# Side-chain recognition in a minibinder for a DUF2441 protein

The target is a DUF2441 domain-containing protein from Bacteroidales.

Target sequence: MALYRLESDRTQIGIDLDTKTRDNNLRHPDYARHAQIMRLVYVQSLLSGQSILQTIPSLADHFPQLDPFNPEHQACVCCIWDAAFDLHRPPHMRIGRTDCAYFFTERAACEYYRNYSGMSSAQLCEVQILETYDRFTGDMRWLDAIDERTATARDIAAAAVRYWAGEMSADPLPEVLFQGRYRLTPVP

Starting binder: MSDEIESLFEELLDIIRRNHADDDDPEELEFDERVISEVKEDFRDSDDGSDDDLFLAFLLSFIEDNE

In silico complex, binder last:
């Protein structure tokens, strides 16, 4: 079955790629530090019952760099969902959302993701697998079920448990988390 | 990770146990304890000590809010 990817960095198309060496946002020191802070936000939400978005402003006195209304910090806030989902990954599972490449089994899933994420200029590619270290297929609909305005840590945990169990919703949107070597070929 | 930060994670675990004292759901307690422990271990693995004062201030404020 064919695999597809939306690739925003055109220099990566047509060459051999390896997830071990390709840059990953969560390996960048700034994102690693902000992921730690966001996990503390998650713990506060877990204990208080407040939504994630209600919890972030209470940190302003301690972490002014984490102000959710500062546009320079929007990328850090966007990483919280992946970091929170990985917190609920089963202990023996090697692959996670924060250390993988994302592939889809259908072109329509790529177009859905393009529109949802605003990646209008990303190149649709077919994926050639060269070597597989690990892979996991999960239903992205469990992330879609989270209401970003009201989600608490328990809402995220409930969704994440189903996702990592490989449970498929009634209208699944499967995504492939991949670690390995691969090559991208553009698709018109 | 400093001894102070580690001690504050233990206080968070005590808060979790107290919050569940009136609740007869051992699976929810076990889940919450596992989450706190995993956050602590992830913090230990990533922490180089440079922001310890900020993390101490956050954890102390959080513990005070939940006492």
């Amino acid at each position: 079955m064919a695999l597809y990817r939306l690739e925003s960095d055109r220099t990566q198309i047509g060459i051999d790629l390896d997830t071990k060496t390709r840059d990953n946002n969560l390996r960048h020191p700034d994102y690693a530090r902000h992921a730690q802070i966001m996990r503390l936000v998650y713990v506060q939400s877990l204990l208080s019952g407040q939504s994630i978005l209600q919890t972030i402003p209470s940190l302003a006195d301690h972490f002014p760099q984490l102000d959710p209304f500062n546009p320079e910090h929007q990328a850090c806030v966007c990483c919280i969902w992946d970091a929170a989902f990985d917190l609920h990954r089963p202990p023996h599972m090697r692959i996670g959302r924060t250390d993988c490449a994302y592939f889809f089994t259908e072109r329509a899933a790529c177009e859905y993701y393009r529109n949802y994420s605003g990646m209008s200029s990303a190149q649709l590619c077919e994926v050639q697998i060269l070597e597989t270290y690990d892979r996991f297929t999960g239903d992205m609909r469990w992330l879609d079920a989270i209401d970003e305005r009201t989600a608490t840590a328990r809402d995220i945990a409930a969704a994440a448990v189903r996702y990592w169990a490989g449970e498929m919703s009634a209208d699944p949107l499967p995504e492939v988390l991949f670690q390995g070597r691969y090559r991208l070929t553009p698709v018109p | 990770m400093s001894d102070e930060i580690e001690s504050l994670f233990e206080e968070l675990l005590d808060i979790i146990r107290r919050n569940h004292a009136d609740d007869d759901d051992p699976e929810e307690l076990e889940f919450d304890e596992r989450v706190i422990s995993e956050v602590k271990e992830d913090f230990r693995d990533s922490d180089d000590g440079s922001d310890d004062d900020l993390f101490l201030a956050f954890l102390l404020s959080f513990i005070e809010d939940n006492e």

All structures and binding effects described here were predicted by computation, not measured.

## 1. Asp48→Gly

Binder Asp48, in a loop, formed a salt bridge with target Arg33. Against the starting design, the first reference, the glycine variant was predicted to bind more weakly. It had no reliable pose, but losing the charge pair and loosening the loop were plausible causes.

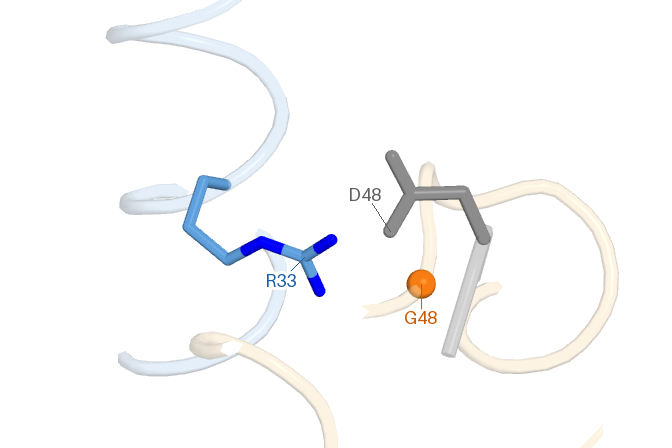
Asp48→Gly superimposed on the reference near Arg33, with the old side chain gray, the new one orange and target residues blue. Dashes in these pictures mark polar contacts in a single prediction; some don't hold up in repeat predictions, and the text doesn't count them.

## 2. Asn19→Ser/Asp48→Tyr

Binder Asn19, in helix 1, had no persistent target contact, while Asp48 paired with target Arg33. This variant was a weaker predicted binder than the reference. Its pose was also uncertain. Both replacements of Asp48 removed a negative charge, suggesting a shared cause, although Ser19 may have contributed.

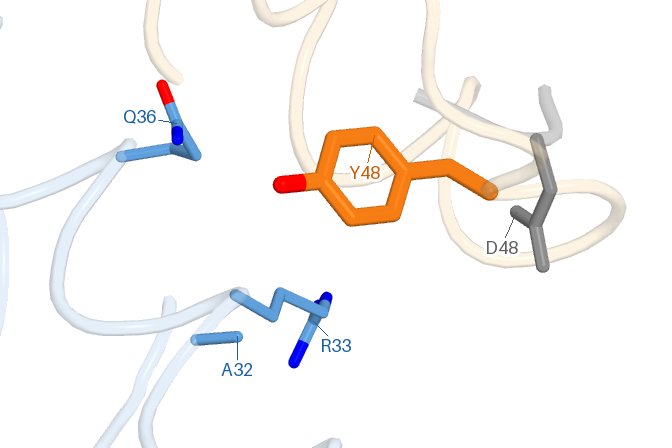
Asp48→Tyr with target Ala32, Arg33 and Gln36.

## 3. Phe62→Ile

Binder Phe62, in helix 3, rested against target Val43, Gln44 and Leu47. With isoleucine swapped in, the binder ended up much stronger in the prediction and became the reference. Ile62 packed against target Leu40 and Gln44. Binder Phe43 also reached Leu40, and binder Asp65 and Asn66 gained hydrogen bonds to Gln44. The compact, branched side chain probably let the helices settle together more favorably.

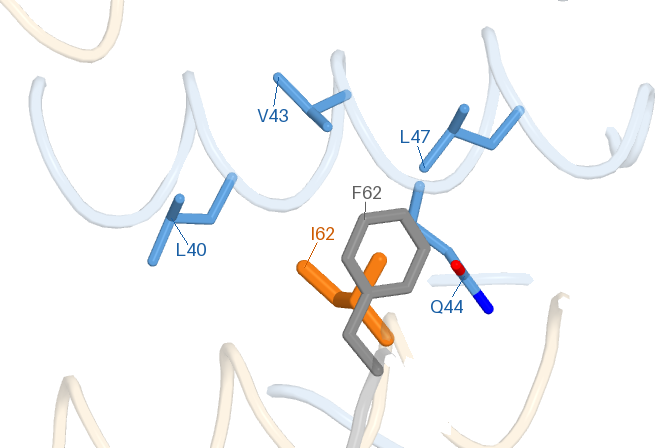
Phe62→Ile with target Leu40, Val43, Gln44 and Leu47.

## 4. Asn19→Lys/Glu38→Asp

Binder Asn19 grazed target Leu47, and Glu38, in helix 2, grazed target Leu87. The modelled variant engaged the target far less strongly than the reference did. Lys19 hydrogen-bonded to the backbone of Leu47, and Asp38 still brushed Leu87. Elsewhere, binder Phe58 and Ile62 gained packing, while Phe9, Val39 and Asp51 lost some. Aspartate's poor helix propensity may have mattered, but neither mutation was tested alone.

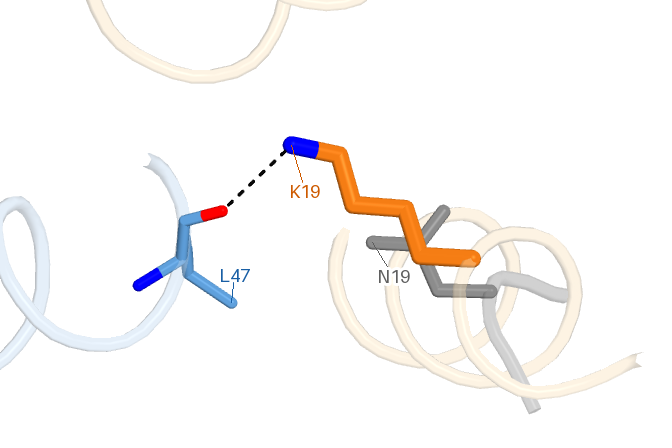
Asn19→Lys with target Leu47.

## 5. Val35→Leu/Phe43→Tyr

In binder helix 2, Val35 lay against target Tyr42 and Leu46, and Phe43 against target Gln36 and Leu40. With both mutations, predicted recognition deteriorated sharply. Leu35 additionally reached target Leu87, but Tyr43 left Leu40 and only skimmed Gln36. An added hydroxyl may have suited this partly nonpolar site poorly, or the larger leucine may have shifted the helix.

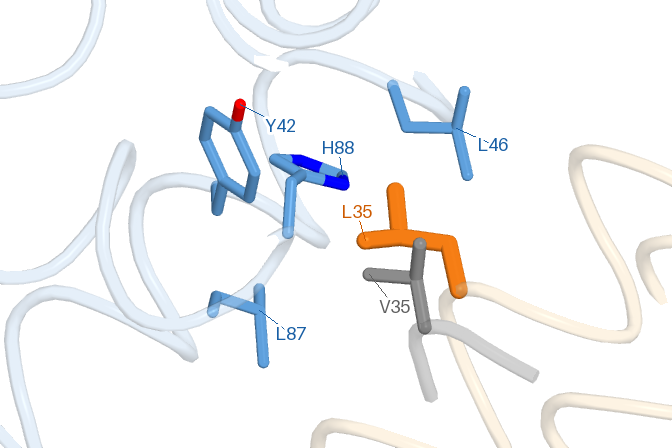
Val35→Leu with target Tyr42, Leu46, Leu87 and His88.

## 6. Val35→His/Phe55→Trp

Binder Val35 touched target Tyr42 and Leu46, while Phe55, in helix 3, touched target Gln36 and Phe63. Set against the reference, the variant was computed to bind far more weakly. His35 exchanged Leu46 for packing and a hydrogen bond with target His88. Trp55 left Phe63 and spread across target Arg33, Gln36, Ile37 and Leu40, while binder Asp51 lost its packing on Arg33. Either larger ring could have disturbed the fit despite the added contacts.

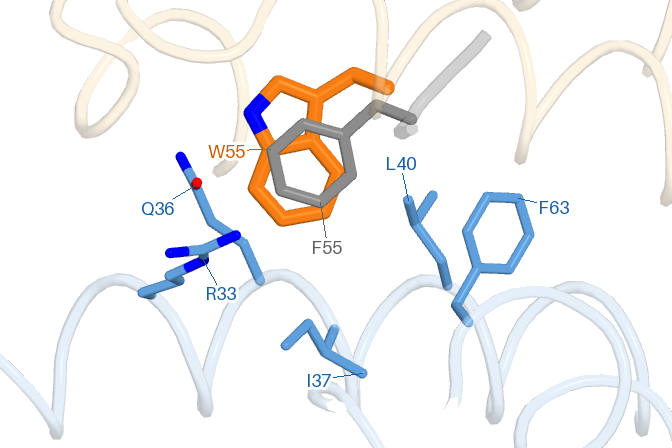
Phe55→Trp with target Arg33, Gln36, Ile37, Leu40 and Phe63.

## 7. Asp42→Glu

Binder Asp42, in helix 2, formed a salt bridge with target Arg39. The glutamate variant was predicted to be about as effective as the reference, which was retained. Glu42 kept the bridge and packed against Arg39, as suited a conservative exchange. Binder Phe9 lost target Leu40 and binder Phe55 lost target Phe63, suggesting that neither contact was essential.

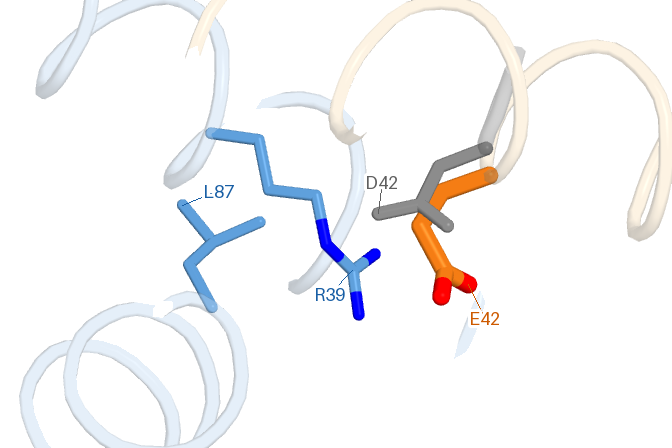
Asp42→Glu with target Arg39 and Leu87.

## 8. Leu59→Phe

Binder Leu59, in helix 3, made only glancing contact with target Leu40. Swapping in phenylalanine left a much weaker predicted binder. Phe59 did pack against Leu40, and the contacts lost were those that had seemed dispensable with Glu42. The contacts therefore did not explain the decline, though the ring may have crowded the binder's own core.

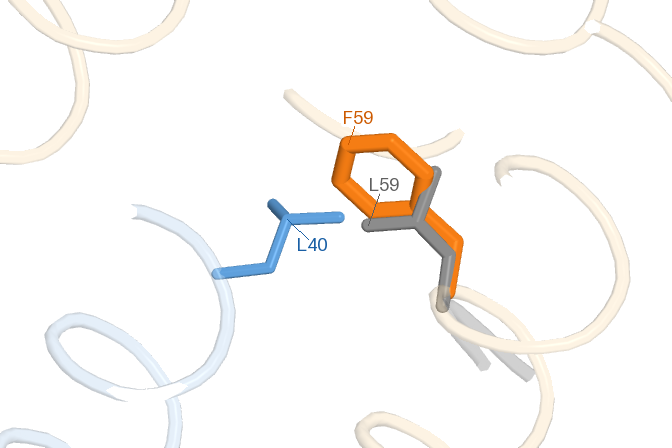
Leu59→Phe with target Leu40.

## 9. Val39→Tyr/Phe55→Thr

Binder Val39, in helix 2, nestled among target Arg39, Val43 and Leu87, and Phe55 met target Gln36 and Phe63. The variant was expected to engage the target far less strongly than the reference did. No dependable pose emerged. Tyrosine may have overfilled the valine's site, or threonine may have left too little nonpolar surface at position 55.

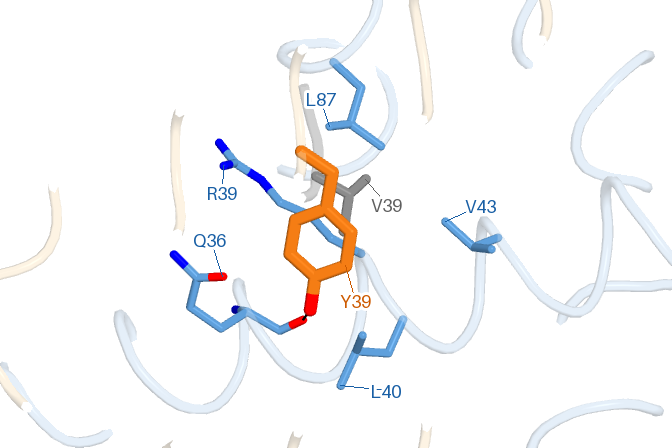
Val39→Tyr with target Gln36, Arg39, Leu40, Val43 and Leu87.

## 10. Phe9→Met/Ile62→Met

Binder Phe9, in helix 1, packed against target Leu40, and Ile62 against Leu40 and Gln44. With methionine at both positions, predicted recognition deteriorated. Met9 made no lasting contact. Met62 traded Leu40 for target Val43, which binder Val39 no longer touched, and binder Asp65 lost its hydrogen bond to Gln44. This resembled the earlier Phe62 arrangement, hinting that isoleucine's shape mattered, although Met9 could have shared responsibility.

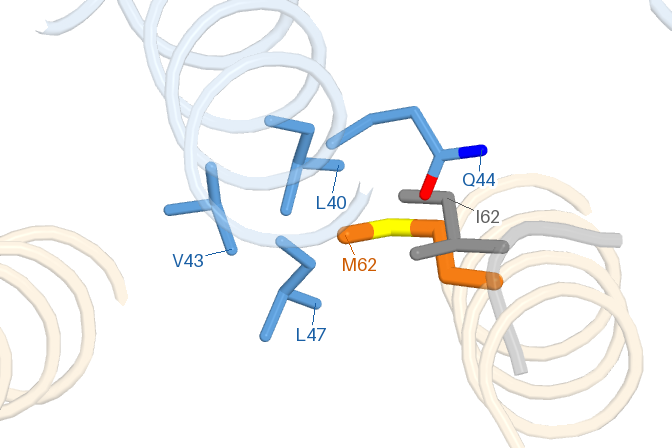
Ile62→Met with target Leu40, Val43, Gln44 and Leu47.

## 11. Asp42→Lys/Asp65→Gln

Binder Asp42 paired with target Arg39, and Asp65, in helix 3, hydrogen-bonded to target Gln44. Compared with the reference, the variant was predicted to bind more tightly, and it became the new reference. Lys42 formed a salt bridge with target Asp86, packed against target Arg39 and Leu87, and hydrogen-bonded through its backbone to target Gln36. Gln65 kept the bond to Gln44. Lysine's reach may have offset its proximity to the positive target residues Arg39 and Arg89, but the gain could not be assigned to either mutation alone.

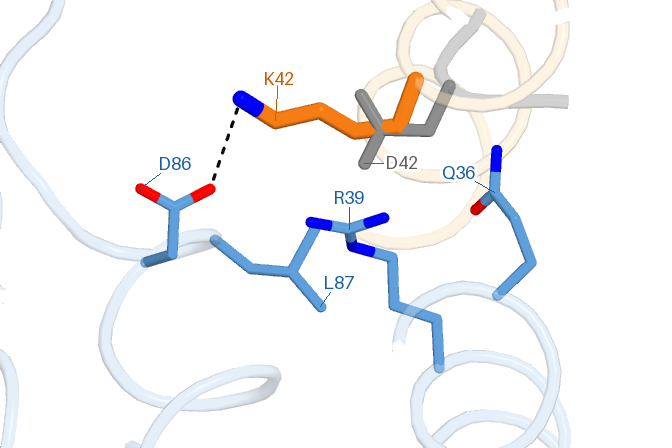
Asp42→Lys with target Gln36, Arg39, Asp86 and Leu87.

## 12. Asp51→Leu

Binder Asp51, in the loop before helix 3, lay against target Arg33. The leucine variant was a far weaker predicted binder than the reference. Its placement was unresolved. A nonpolar side chain presumably complemented arginine poorly, and aspartate may also have stabilized the start of the helix.

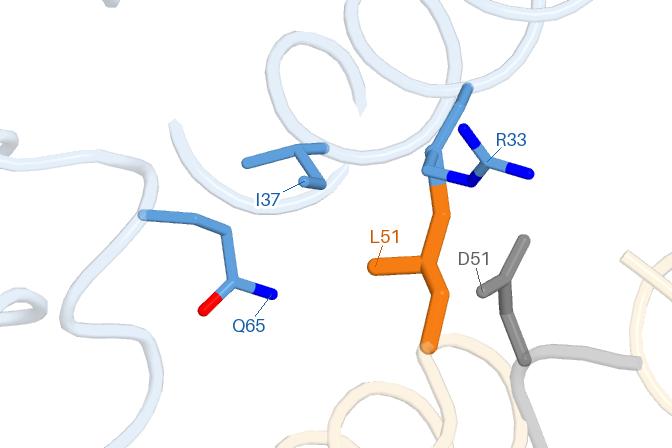
Asp51→Leu with target Arg33, Ile37 and Gln65.

## 13. Phe58→Ile

Binder Phe58, in helix 3, contacted target Leu40, Leu59, Phe63 and Leu66. With isoleucine in its place, modelled binding was about the same, and the reference stood. Ile58 exchanged Leu66 for target His62 and kept the other partners. This patch apparently accepted hydrophobic bulk without requiring an aromatic ring.

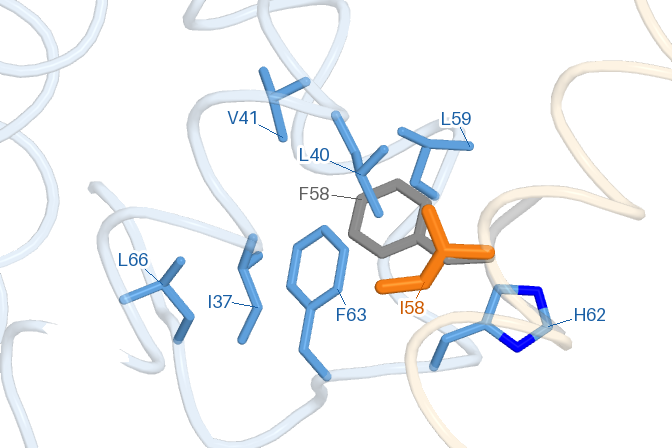
Phe58→Ile with target Ile37, Leu40, Val41, Leu59, His62, Phe63 and Leu66.

## 14. Asp24→Gly

Binder Asp24, in the loop between helices 1 and 2, had no regular partner on the target. The variant was computed to engage the target far less strongly than the reference did. Gly24 likewise made no steady contact, yet the hydrogen bonds from binder Lys42 to target Gln36 and binder Asn66 to target Gln44 disappeared. The effect seemed indirect, perhaps arising from a more flexible loop.

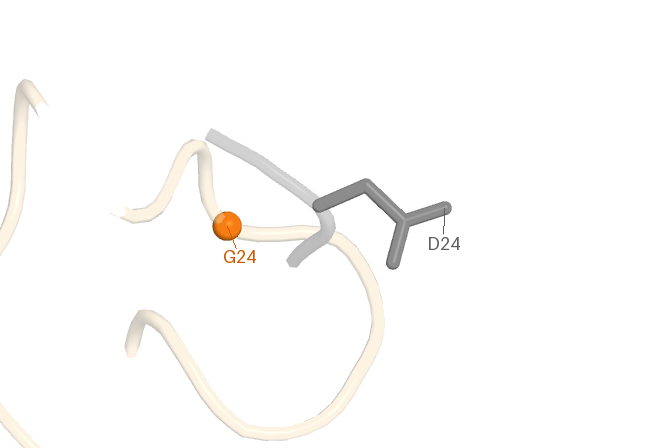
Asp24→Gly with the reference laid onto the variant's pose and no target residue near enough to draw.

## 15. Phe43→Gln

Binder Phe43 packed against target Gln36 and Leu40. With glutamine there, predicted recognition deteriorated greatly. No trustworthy pose was obtained. Together with the Tyr43 variant, this suggested that the site disfavored added polarity.

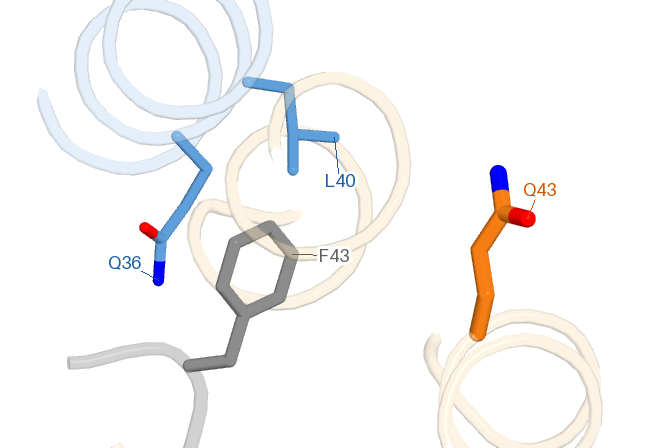
Phe43→Gln superimposed on the reference near target Gln36 and Leu40.

## What the predictions favored

The best design was variant 11, carrying Asp42→Lys/Phe62→Ile/Asp65→Gln. It had a confidently modelled interface and was predicted to bind far more strongly than the starting binder.

Final binder: MSDEIESLFEELLDIIRRNHADDDDPEELEFDERVISEVKEKFRDSDDGSDDDLFLAFLLSIIEQNE

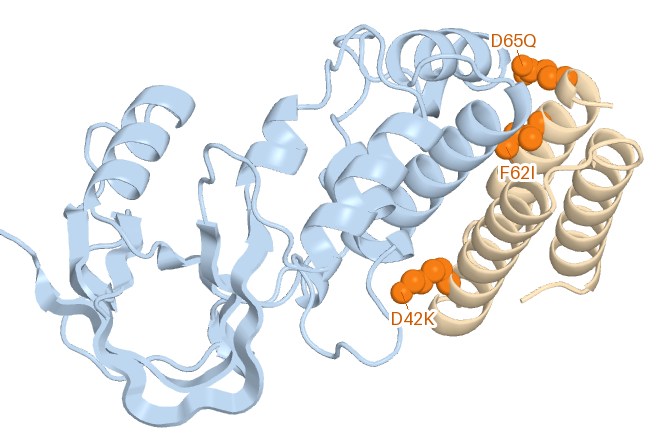
The final complex, with the target pale blue, the binder pale orange and the side chains changed from the start as orange spheres.

The predictions favored well-fitted nonpolar side chains along the target helix bearing Leu40, Val43 and Leu46. On the binder, that meant valines at 35 and 39, phenylalanines at 43 and 55, leucine at 59 and, most clearly, isoleucine at 62. Position 58 accepted phenylalanine or isoleucine. Binder Ile16 and Phe31 also packed against the target but were never varied.

Polar partners bordered this core. Binder Glu28 and Asp32, also unvaried, paired with target Arg154, while Gln65 and Asn66 hydrogen-bonded to target Gln44. Position 42 accommodated either an acid facing target Arg39 or, in the best design, a lysine reaching target Asp86. Aspartate was preferred at binder loop positions 24 and 51, and at 48 in the starting design.

The predictions argued against removing those loop aspartates, adding polarity at binder position 43, or enlarging the side chains at 35, 39, 55 and 59, although several of these changes were tested only in pairs. A new contact was not enough by itself to improve predicted binding.